# Editing a minibinder against a Bacteroides tail fiber assembly protein

The surface this binder covered on the Bacteroides tail fiber assembly protein centred on an exposed, hydrophobic strand. Around it lay helices bearing aromatic and polar side chains, and loops presenting histidine, tyrosine and aliphatic residues.

Target sequence: MEKYIYLDRENAKKGTALVFAVKDHPVKDYPAYFGGKAIEFVGEDLPHYITYVQDGDKEYVREATRIELYERGIISLPANETVSDGAIVKKTREQLVADGVITLESELSKARFDRKRQLEAVDLYDKAVLRGDVQETEMQKSIRDTYRNNWLTITDRYTDISIPIESMYPLMPDFIAYFYS

Starting binder, 65 residues: MKKQYIKYKGFSFLIEKSSEPGIPNGIIITLLEDDDEPYSEEEIKEIREIADEIKEFAKNYKLID

Co-folded model of the target and the binder:
Amino acid sequence: MEKYIYLDRENAKKGTALVFAVKDHPVKDYPAYFGGKAIEFVGEDLPHYITYVQDGDKEYVREATRIELYERGIISLPANETVSDGAIVKKTREQLVADGVITLESELSKARFDRKRQLEAVDLYDKAVLRGDVQETEMQKSIRDTYRNNWLTITDRYTDISIPIESMYPLMPDFIAYFYS
Amino acid sequence: MKKQYIKYKGFSFLIEKSSEPGIPNGIIITLLEDDDEPYSEEEIKEIREIADEIKEFAKNYKLID
């Protein structure tokens, strides 16, 4: 439901909300009604953090932006973000490595977690072949063995943290992926 | 969102506080009066001063749970 919210201009300029009235209809000549002190906001709810804007003769209130909240000390930025040219931007991978956010250990930990899941999937498929539920050719067995070995060796082969470890992940063979489809 | 109603210095207020973690002092103070009558300049000045007192009180105590 749309509301007509009348708030104090001086508090709004400070980014704080002092509401004089909430109406289901506009107040006729609200400037005079509120002694020249109010701004109208139309919406369902007033944001808890507001920004006063003066654009020529127009004034209005809007929700504070993320960078405004940061500049006011209300929020902090996560380690993968920084301020550049008046905007919040994401750090490059090079920057994250230099800052110690991405490390060899953090990349290896991701691969160990993903490897466990993938090897468990291969093991379940292996059991289906042993039971006779799936027919596997000698070539398919060789491909499966290679896939498993590529997962087992990934943490030994990964050394260049400028490249995401995910780029070295072996692709699940089609005949195994089909078994899970 | 948490809400609290108070009556202070002859005015009734609704206080709403943001419940987001790590973001303090997201407080909206709403005057709860029968407002079919225009506010005087003196009343607006008084309301602003009272709102400042409420904000200071809220900083020192948890008014909204």
């Amino acid at each position: 439901m749309e509301k007509y919210i009348y708030l104090d201009r001086e508090n709004a300029k400070k980014g704080t909300a002092l509401v004089f009235a909430v109406k289901d209809h506009p107040v006729k000549d609200y400037p005079a009604y509120f002694g020249g002190k109010a701004i109208e906001f139309v919406g369902e709810d007033l944001p808890h953090y507001i920004t006063y804007v003066q654009d020529g003769d127009k004034e209005y209130v809007r929700e504070a932006t993320r960078i405004e909240l940061y500049e006011r000390g209300i929020i902090s930025l996560p380690a993968n973000e920084t301020v550049s040219d008046g905007a919040i931007v994401k750090k490059t991978r090079e920057q994250l490595v230099a800052d110690g956010v991405i490390t060899l250990e953090s990349e290896l930990s991701k691969a160990r977690f993903d490897r466990k899941r993938q090897l468990e999937a291969v093991d379940l498929y292996d059991k289906a072949v042993l039971r006779g539920d799936v027919q596997e050719t000698e070539m398919q067995k060789s491909i499966r063995d290679t896939y498993r070995n590529n997962w087992l060796t990934i943490t030994d082969r990964y050394t260049d943290i400028s490249i995401p470890i995910e780029s070295m992940y072996p692709l699940m063979p089609d005949f195994i992926a089909y078994f899970y489809s | 969102m948490k809400k609290q109603y108070i009556k202070y210095k002859g005015f009734s207020f609704l206080i709403e506080k943001s419940s987001e973690p790590g973001i303090p002092n997201g407080i909206i103070i709403t005057l709860l009066e029968d407002d079919d009558e225009p506010y005087s300049e003196e009343e607006i000045k008084e309301i602003r001063e009272i709102a400042d007192e409420i904000k200071e009180f809220a900083k020192n105590y948890k008014l909204i749970d």

All structures and binding outcomes here were estimated computationally, and none was measured.

In the starting model, Ile29 and Leu31 on the binder's third strand paired with the target backbone at Ala17 and Val19. The binder's helix covered target Leu18, Phe20 and Phe34, while its loops reached target Tyr33, His48 and Tyr49. Each mutant was made from the best design so far, the incumbent, and compared with it.

## Mutant 1: p.Arg48Gln

With p.Arg48Gln, recognition of the target was predicted to continue about unaltered. Arg48, on the binder's helix, had formed a salt bridge with target Asp8 and leaned on Glu10, but sat near the target's positive Lys37. Glutamine hydrogen-bonded to Asp8 instead, perhaps trading weaker attraction for less repulsion. The starting design remained the incumbent.

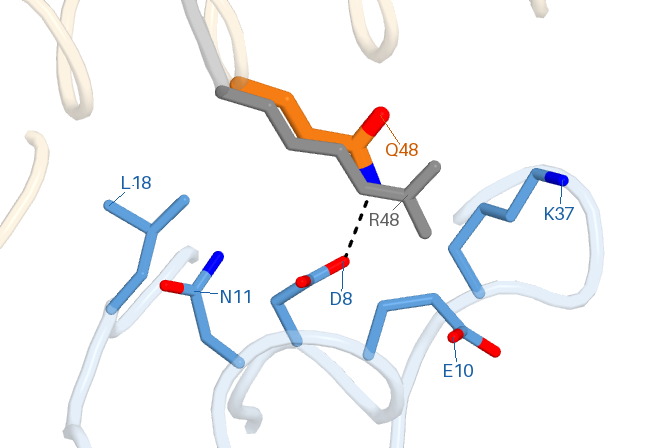
The p.Arg48Gln site, with the old side chain gray, the new one orange, and target residues including Asp8, Glu10 and Lys37 blue. The close-ups each come from a single predicted structure, whose polar contacts are dashed; a bond that most other predictions lack is treated as absent in the text.

## Mutant 2: p.Ile28Trp

Relative to the incumbent, p.Ile28Trp was predicted to bind worse and was dropped. The binder's strand isoleucine had nestled against target Ala17, Leu46 and His48. The mutant could not be placed reliably, so crowding by the much larger indole was only a plausible explanation.

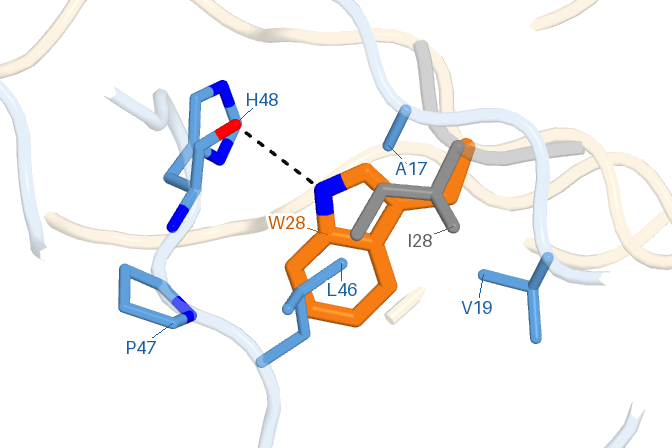
The p.Ile28Trp edit beside target Ala17, Leu46 and His48.

## Mutant 3: p.Arg48His

In the calculations, p.Arg48His appeared to compromise binding, so arginine stayed. No dependable complex emerged. Histidine is shorter and mostly neutral, and may have reproduced neither arginine's salt bridge nor glutamine's hydrogen bond to target Asp8.

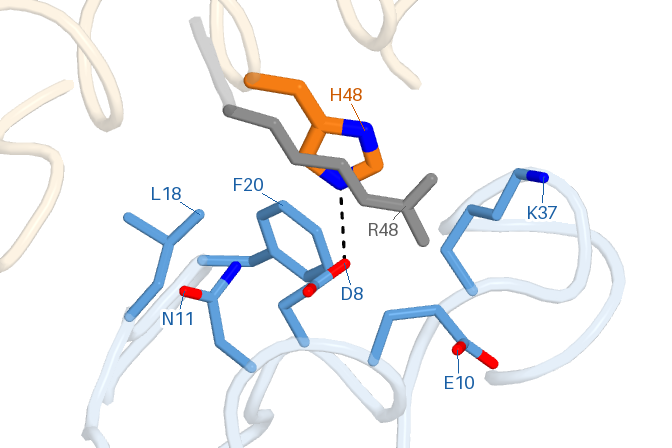
The p.Arg48His edit near target Asp8, Glu10 and Lys37.

## Mutant 4: p.Ile27Leu + p.Tyr39Glu + p.Glu41Leu

The computed effect of p.Ile27Leu + p.Tyr39Glu + p.Glu41Leu on binding was unfavorable, and the set was discarded. Binder Ile27, on the strand, had only grazed target Ala17, while loop Tyr39 had rested against target Tyr33 and Phe34, and helix Glu41 against target Lys37. Losing the aromatic packing may have hurt, but the mutant's placement was uncertain and no edit was tested alone.

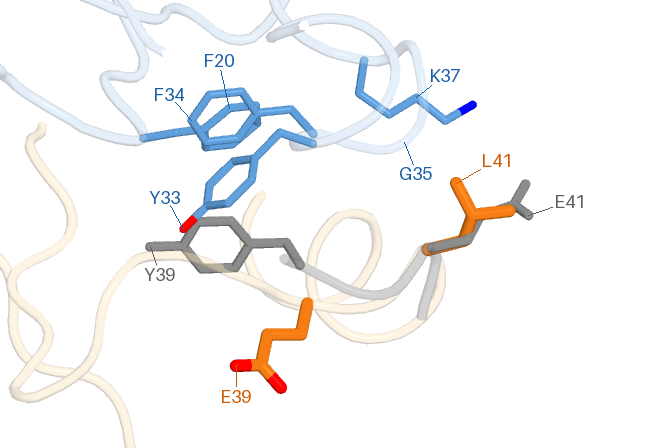
The p.Tyr39Glu + p.Glu41Leu edits with target Tyr33, Phe34 and Lys37.

## Mutant 5: p.Met1Asn + p.Asp35Phe + p.Ile44Gln

With p.Met1Asn + p.Asp35Phe + p.Ile44Gln, predicted recognition deteriorated sharply, and the incumbent stood. Binder Met1 had touched target His48, loop Asp35 had bonded to target Lys23 and Tyr33, and helix Ile44 had sat against target Phe20, Phe34 and Lys37. Both charge pairing and hydrophobic burial may have suffered, though there was no trustworthy model to check.

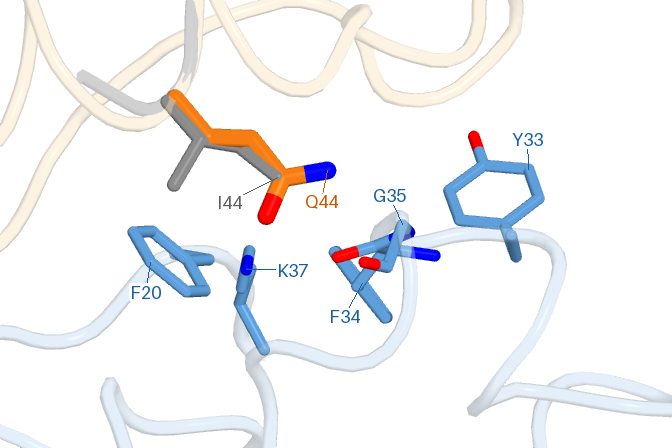
The p.Ile44Gln edit, overlaid on the earlier design's pose, with target Phe20, Phe34 and Lys37.

## Mutant 6: p.Ile44Tyr

Compared with the incumbent, p.Ile44Tyr was expected to bind better and was carried forward. Tyrosine met the same target residues as isoleucine: Phe20, Phe34 and Lys37. Its broader ring presumably fitted this aromatic patch more fully.

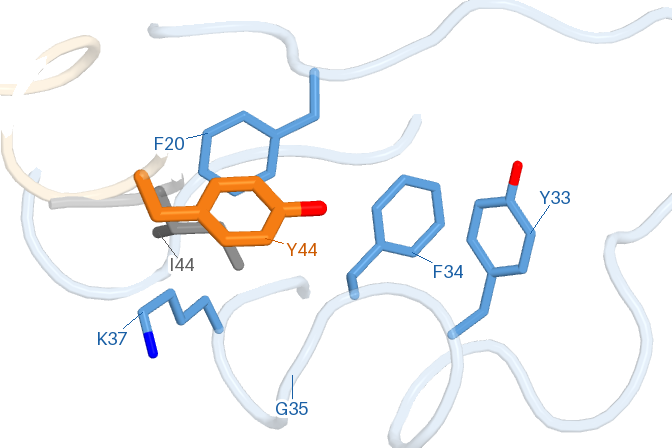
The p.Ile44Tyr edit facing target Phe20, Phe34 and Lys37.

## Mutant 7: p.Glu33Arg

As modelled, p.Glu33Arg appeared neutral and was not kept. In the new incumbent, binder loop residue Glu33 had formed a salt bridge with target Lys23, whereas arginine found no lasting partner. That bridge apparently contributed little, as is common near solvent.

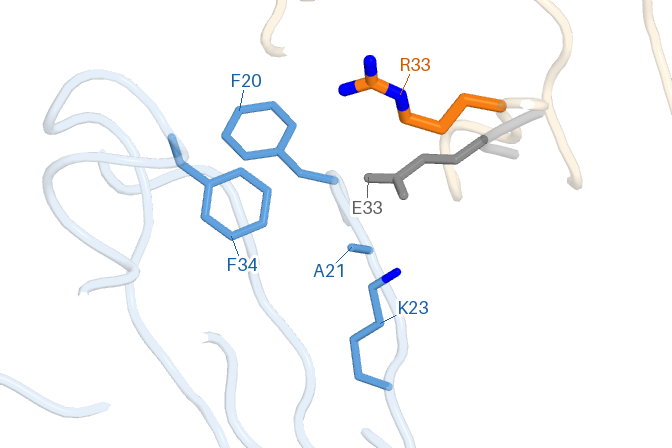
The p.Glu33Arg edit near target Phe20, Lys23 and Phe34.

## Mutant 8: p.Arg48Leu

The predicted effect of p.Arg48Leu was strongly unfavorable, and it was rejected. Binder Arg48 had lain against target Asp8, Glu10 and Lys37, pairing its charge with Asp8. Leucine offers that carboxylate no polar partner, a likely cause, although the bound arrangement was unresolved.

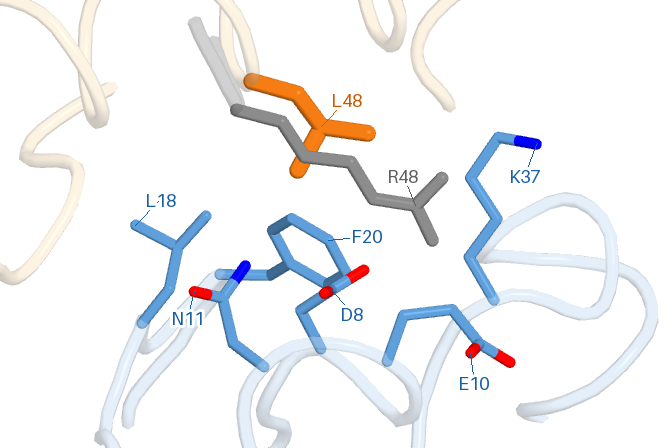
The p.Arg48Leu edit with target Asp8, Glu10 and Lys37.

## Mutant 9: p.Arg48Gln

When p.Arg48Gln was made on the Tyr44 incumbent, predicted recognition deteriorated greatly, so Arg48 stayed. Arginine's bridge to target Asp8 was gone, and this time no reliable complex formed. The edit had been neutral alongside binder Ile44, so tyrosine may have shifted the helix enough to deny glutamine its hydrogen bond. Tolerance of an edit depended on its background.

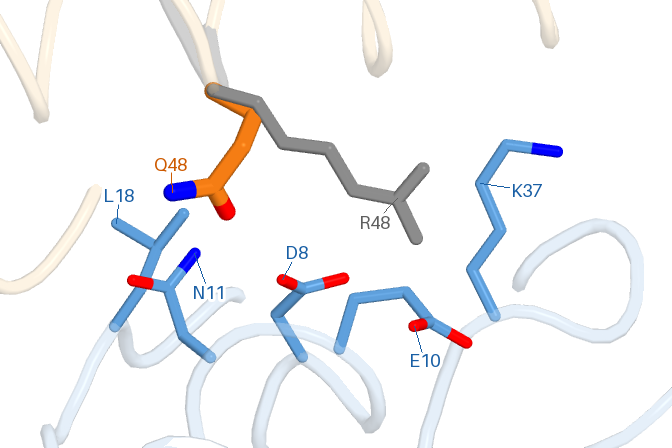
The p.Arg48Gln edit, overlaid on the earlier design's pose, near target Asp8, Glu10 and Lys37.

## Mutant 10: p.Pro38Gly

Against the incumbent, p.Pro38Gly was predicted to bind about the same and was left behind. Both residues merely brushed target Tyr33 from this binder loop, suggesting that proline's ring and rigidity mattered little here.

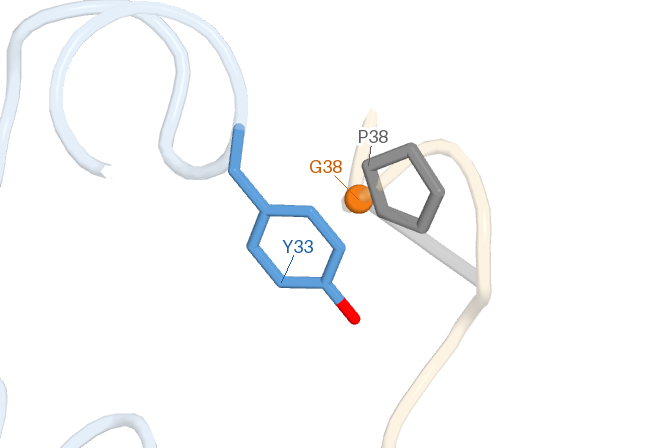
The p.Pro38Gly edit beside target Tyr33.

## Mutant 11: p.Asn25Asp

In the modelling, p.Asn25Asp appeared to boost binding, and it joined the incumbent. This binder loop position made a backbone hydrogen bond with target Tyr49 both before and after, so the contacts did not explain the gain.

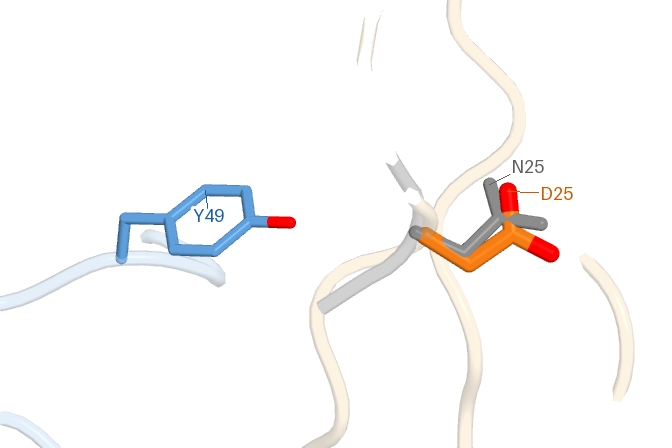
The p.Asn25Asp edit beside target Tyr49.

## Mutant 12: p.Ile28Val + p.Asp35Asn + p.Pro38Leu

The computed effect of p.Ile28Val + p.Asp35Asn + p.Pro38Leu was very unfavorable, and none was retained. Binder Val28 still reached target Ala17 and His48 but lost Leu46. Binder Asn35 gave up the salt bridge to target Lys23 and the hydrogen bond to Tyr33, while binder Leu38 settled against that tyrosine. The losses seemingly outweighed the new packing, but their shares could not be separated.

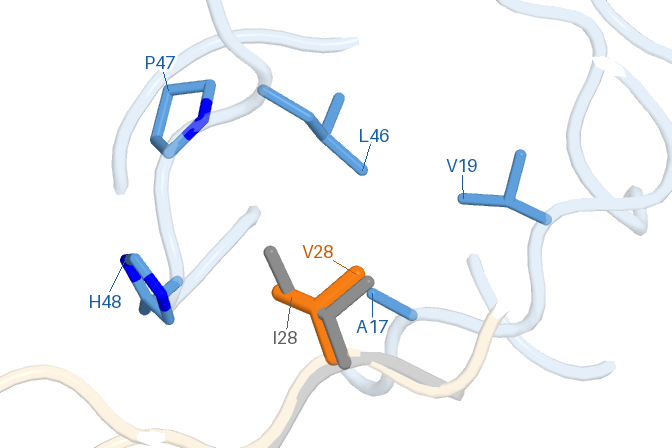
The p.Ile28Val edit with target Ala17, Leu46 and His48.

## Mutant 13: p.Ile29Val

With p.Ile29Val, recognition was expected to stay much the same, and the incumbent held. Valine preserved the backbone pairing with target Ala17 and Val19 and the contact with Leu18. Both residues are beta-branched and suit strands, which probably explained the tolerance.

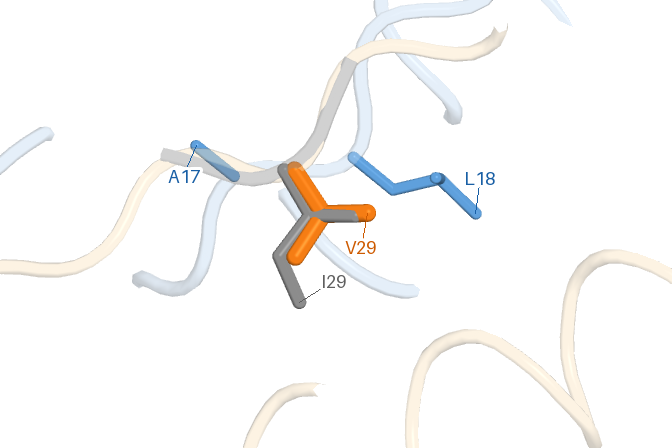
The p.Ile29Val edit against target Ala17 and Leu18.

## Mutant 14: p.Gly26Tyr + p.Glu33Arg

Relative to the incumbent, p.Gly26Tyr + p.Glu33Arg was predicted to bind better, and both were kept. Binder Tyr26 exchanged glycine's backbone hydrogen bond to target Tyr49 for packing against His48 and Tyr49. Nearby, binder Pro24 gained contact with target Tyr49 and Ile75, while binder Met1 and Ser18 left target His48, and binder Ile23 left Ile75.

Binder Arg33 skimmed target Phe20 and Tyr33, where glutamate by then had no steady partner. Its earlier neutrality pointed toward Tyr26 as the cause, but the background differed, so the credit stayed with the pair.

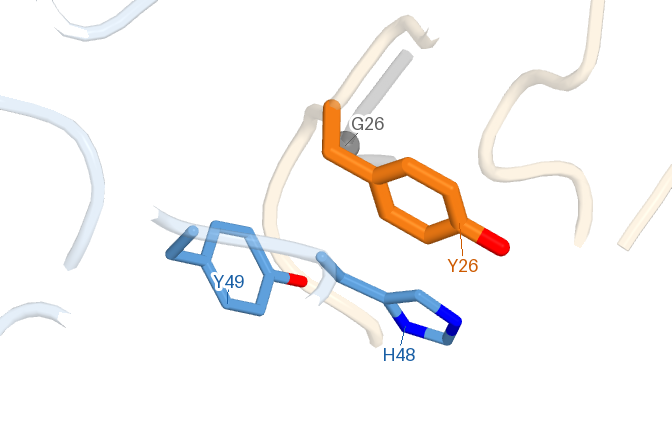
The p.Gly26Tyr edit beside target His48 and Tyr49.

## Mutant 15: p.Pro24Phe

As computed, p.Pro24Phe appeared to compromise binding severely and was dropped. The binder's loop proline had tucked against target Tyr49, Ile74 and Ile75, with a backbone hydrogen bond to Tyr49. Phenylalanine hardly reached Tyr49, suggesting that proline's compact shape and constrained backbone mattered more than hydrophobic bulk.

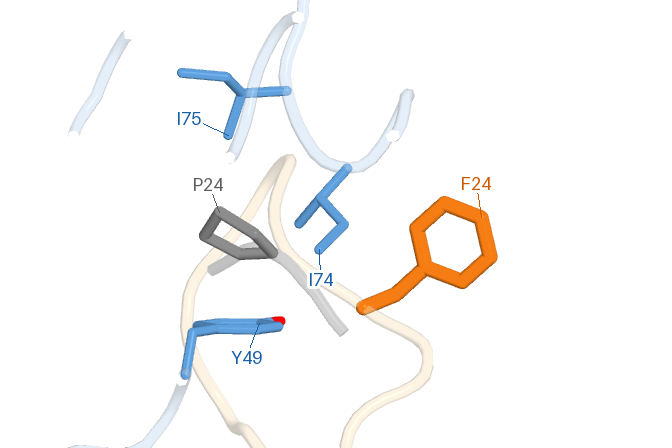
The p.Pro24Phe edit with target Tyr49, Ile74 and Ile75.

## Mutant 16: p.Ile29Val + p.Lys45Glu

The predicted effect of p.Ile29Val + p.Lys45Glu was unfavorable, so the pair was set aside. Binder Val29 kept its strand contacts, and helix Glu45 formed a salt bridge with target Lys37 where lysine had lacked a stable partner. Other polar contacts appeared too, but binder Pro24 lost packing against target Tyr49 and Ile75, binder Ile28 lost target Leu46, and binder Arg48 came near the like-charged Lys37. Those costs may have exceeded the gains.

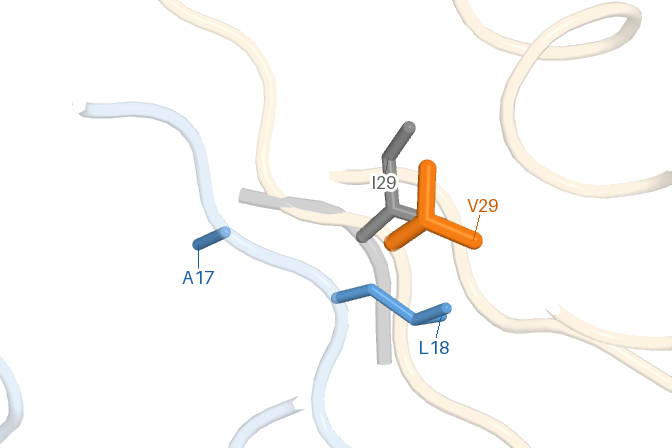
The p.Ile29Val edit next to target Ala17 and Leu18.

## Mutant 17: p.Ile23Glu + p.Tyr26Trp + p.Lys45Glu

With p.Ile23Glu + p.Tyr26Trp + p.Lys45Glu, predicted recognition improved, and all were adopted. Binder Glu23 stayed peripheral, like the isoleucine before it, and Trp26 laid a larger ring against target His48 and Tyr49. Binder Glu45 again bridged to target Lys37 and now also rested against it, although binder Ile28 slipped away from target Leu46 and His48. The ring and the bridge may both have helped, but neither was isolated, and Glu45 had also appeared in a losing mutant.

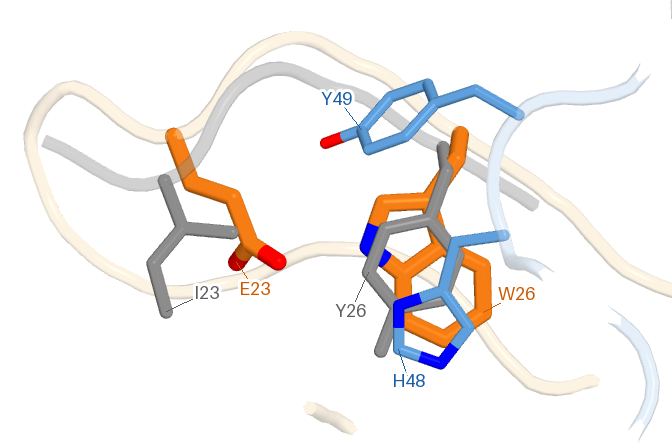
The p.Tyr26Trp + p.Ile23Glu edits beside target His48 and Tyr49.

## What this target wants from a binder

Mutant 17 was the best design overall, with a confidently modelled interface and far better predicted binding than the start. It carried p.Ile23Glu + p.Asn25Asp + p.Gly26Trp + p.Glu33Arg + p.Ile44Tyr + p.Lys45Glu.

Final sequence: MKKQYIKYKGFSFLIEKSSEPGEPDWIIITLLRDDDEPYSEEEYEEIREIADEIKEFAKNYKLID

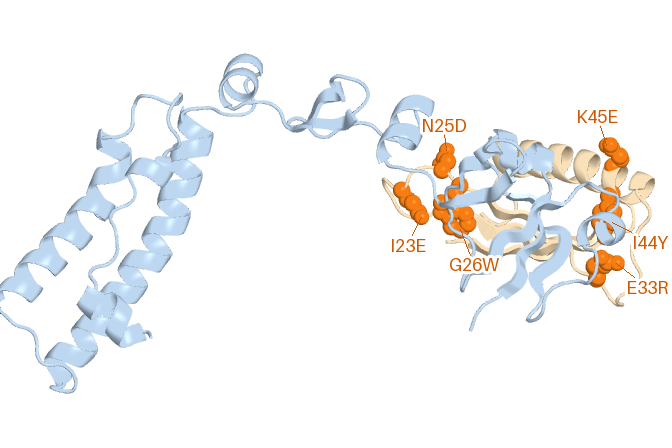
The final complex, with the target pale blue, the binder pale orange and side chains that differ from the start as orange spheres.

The predictions favored a binder strand paired with target Ala17 and Val19, with isoleucine at binder position 28 and a beta-branched residue at 29. On the binder's helix, they favored tyrosine at 44 over target Phe20 and Phe34, and arginine at 48 opposite target Asp8. In the loop facing target His48 and Tyr49, they favored proline at 24 and aspartate at 25. An aromatic at binder position 26, arginine at 33 and glutamates at 23 and 45 were supported only in combinations.

The predictions argued against bulky aromatics at binder positions 24 and 28, and against replacing binder Arg48, especially alongside Tyr44. They also disfavored the combinations that removed binder Asp35 or Tyr39, or put glutamine at 44.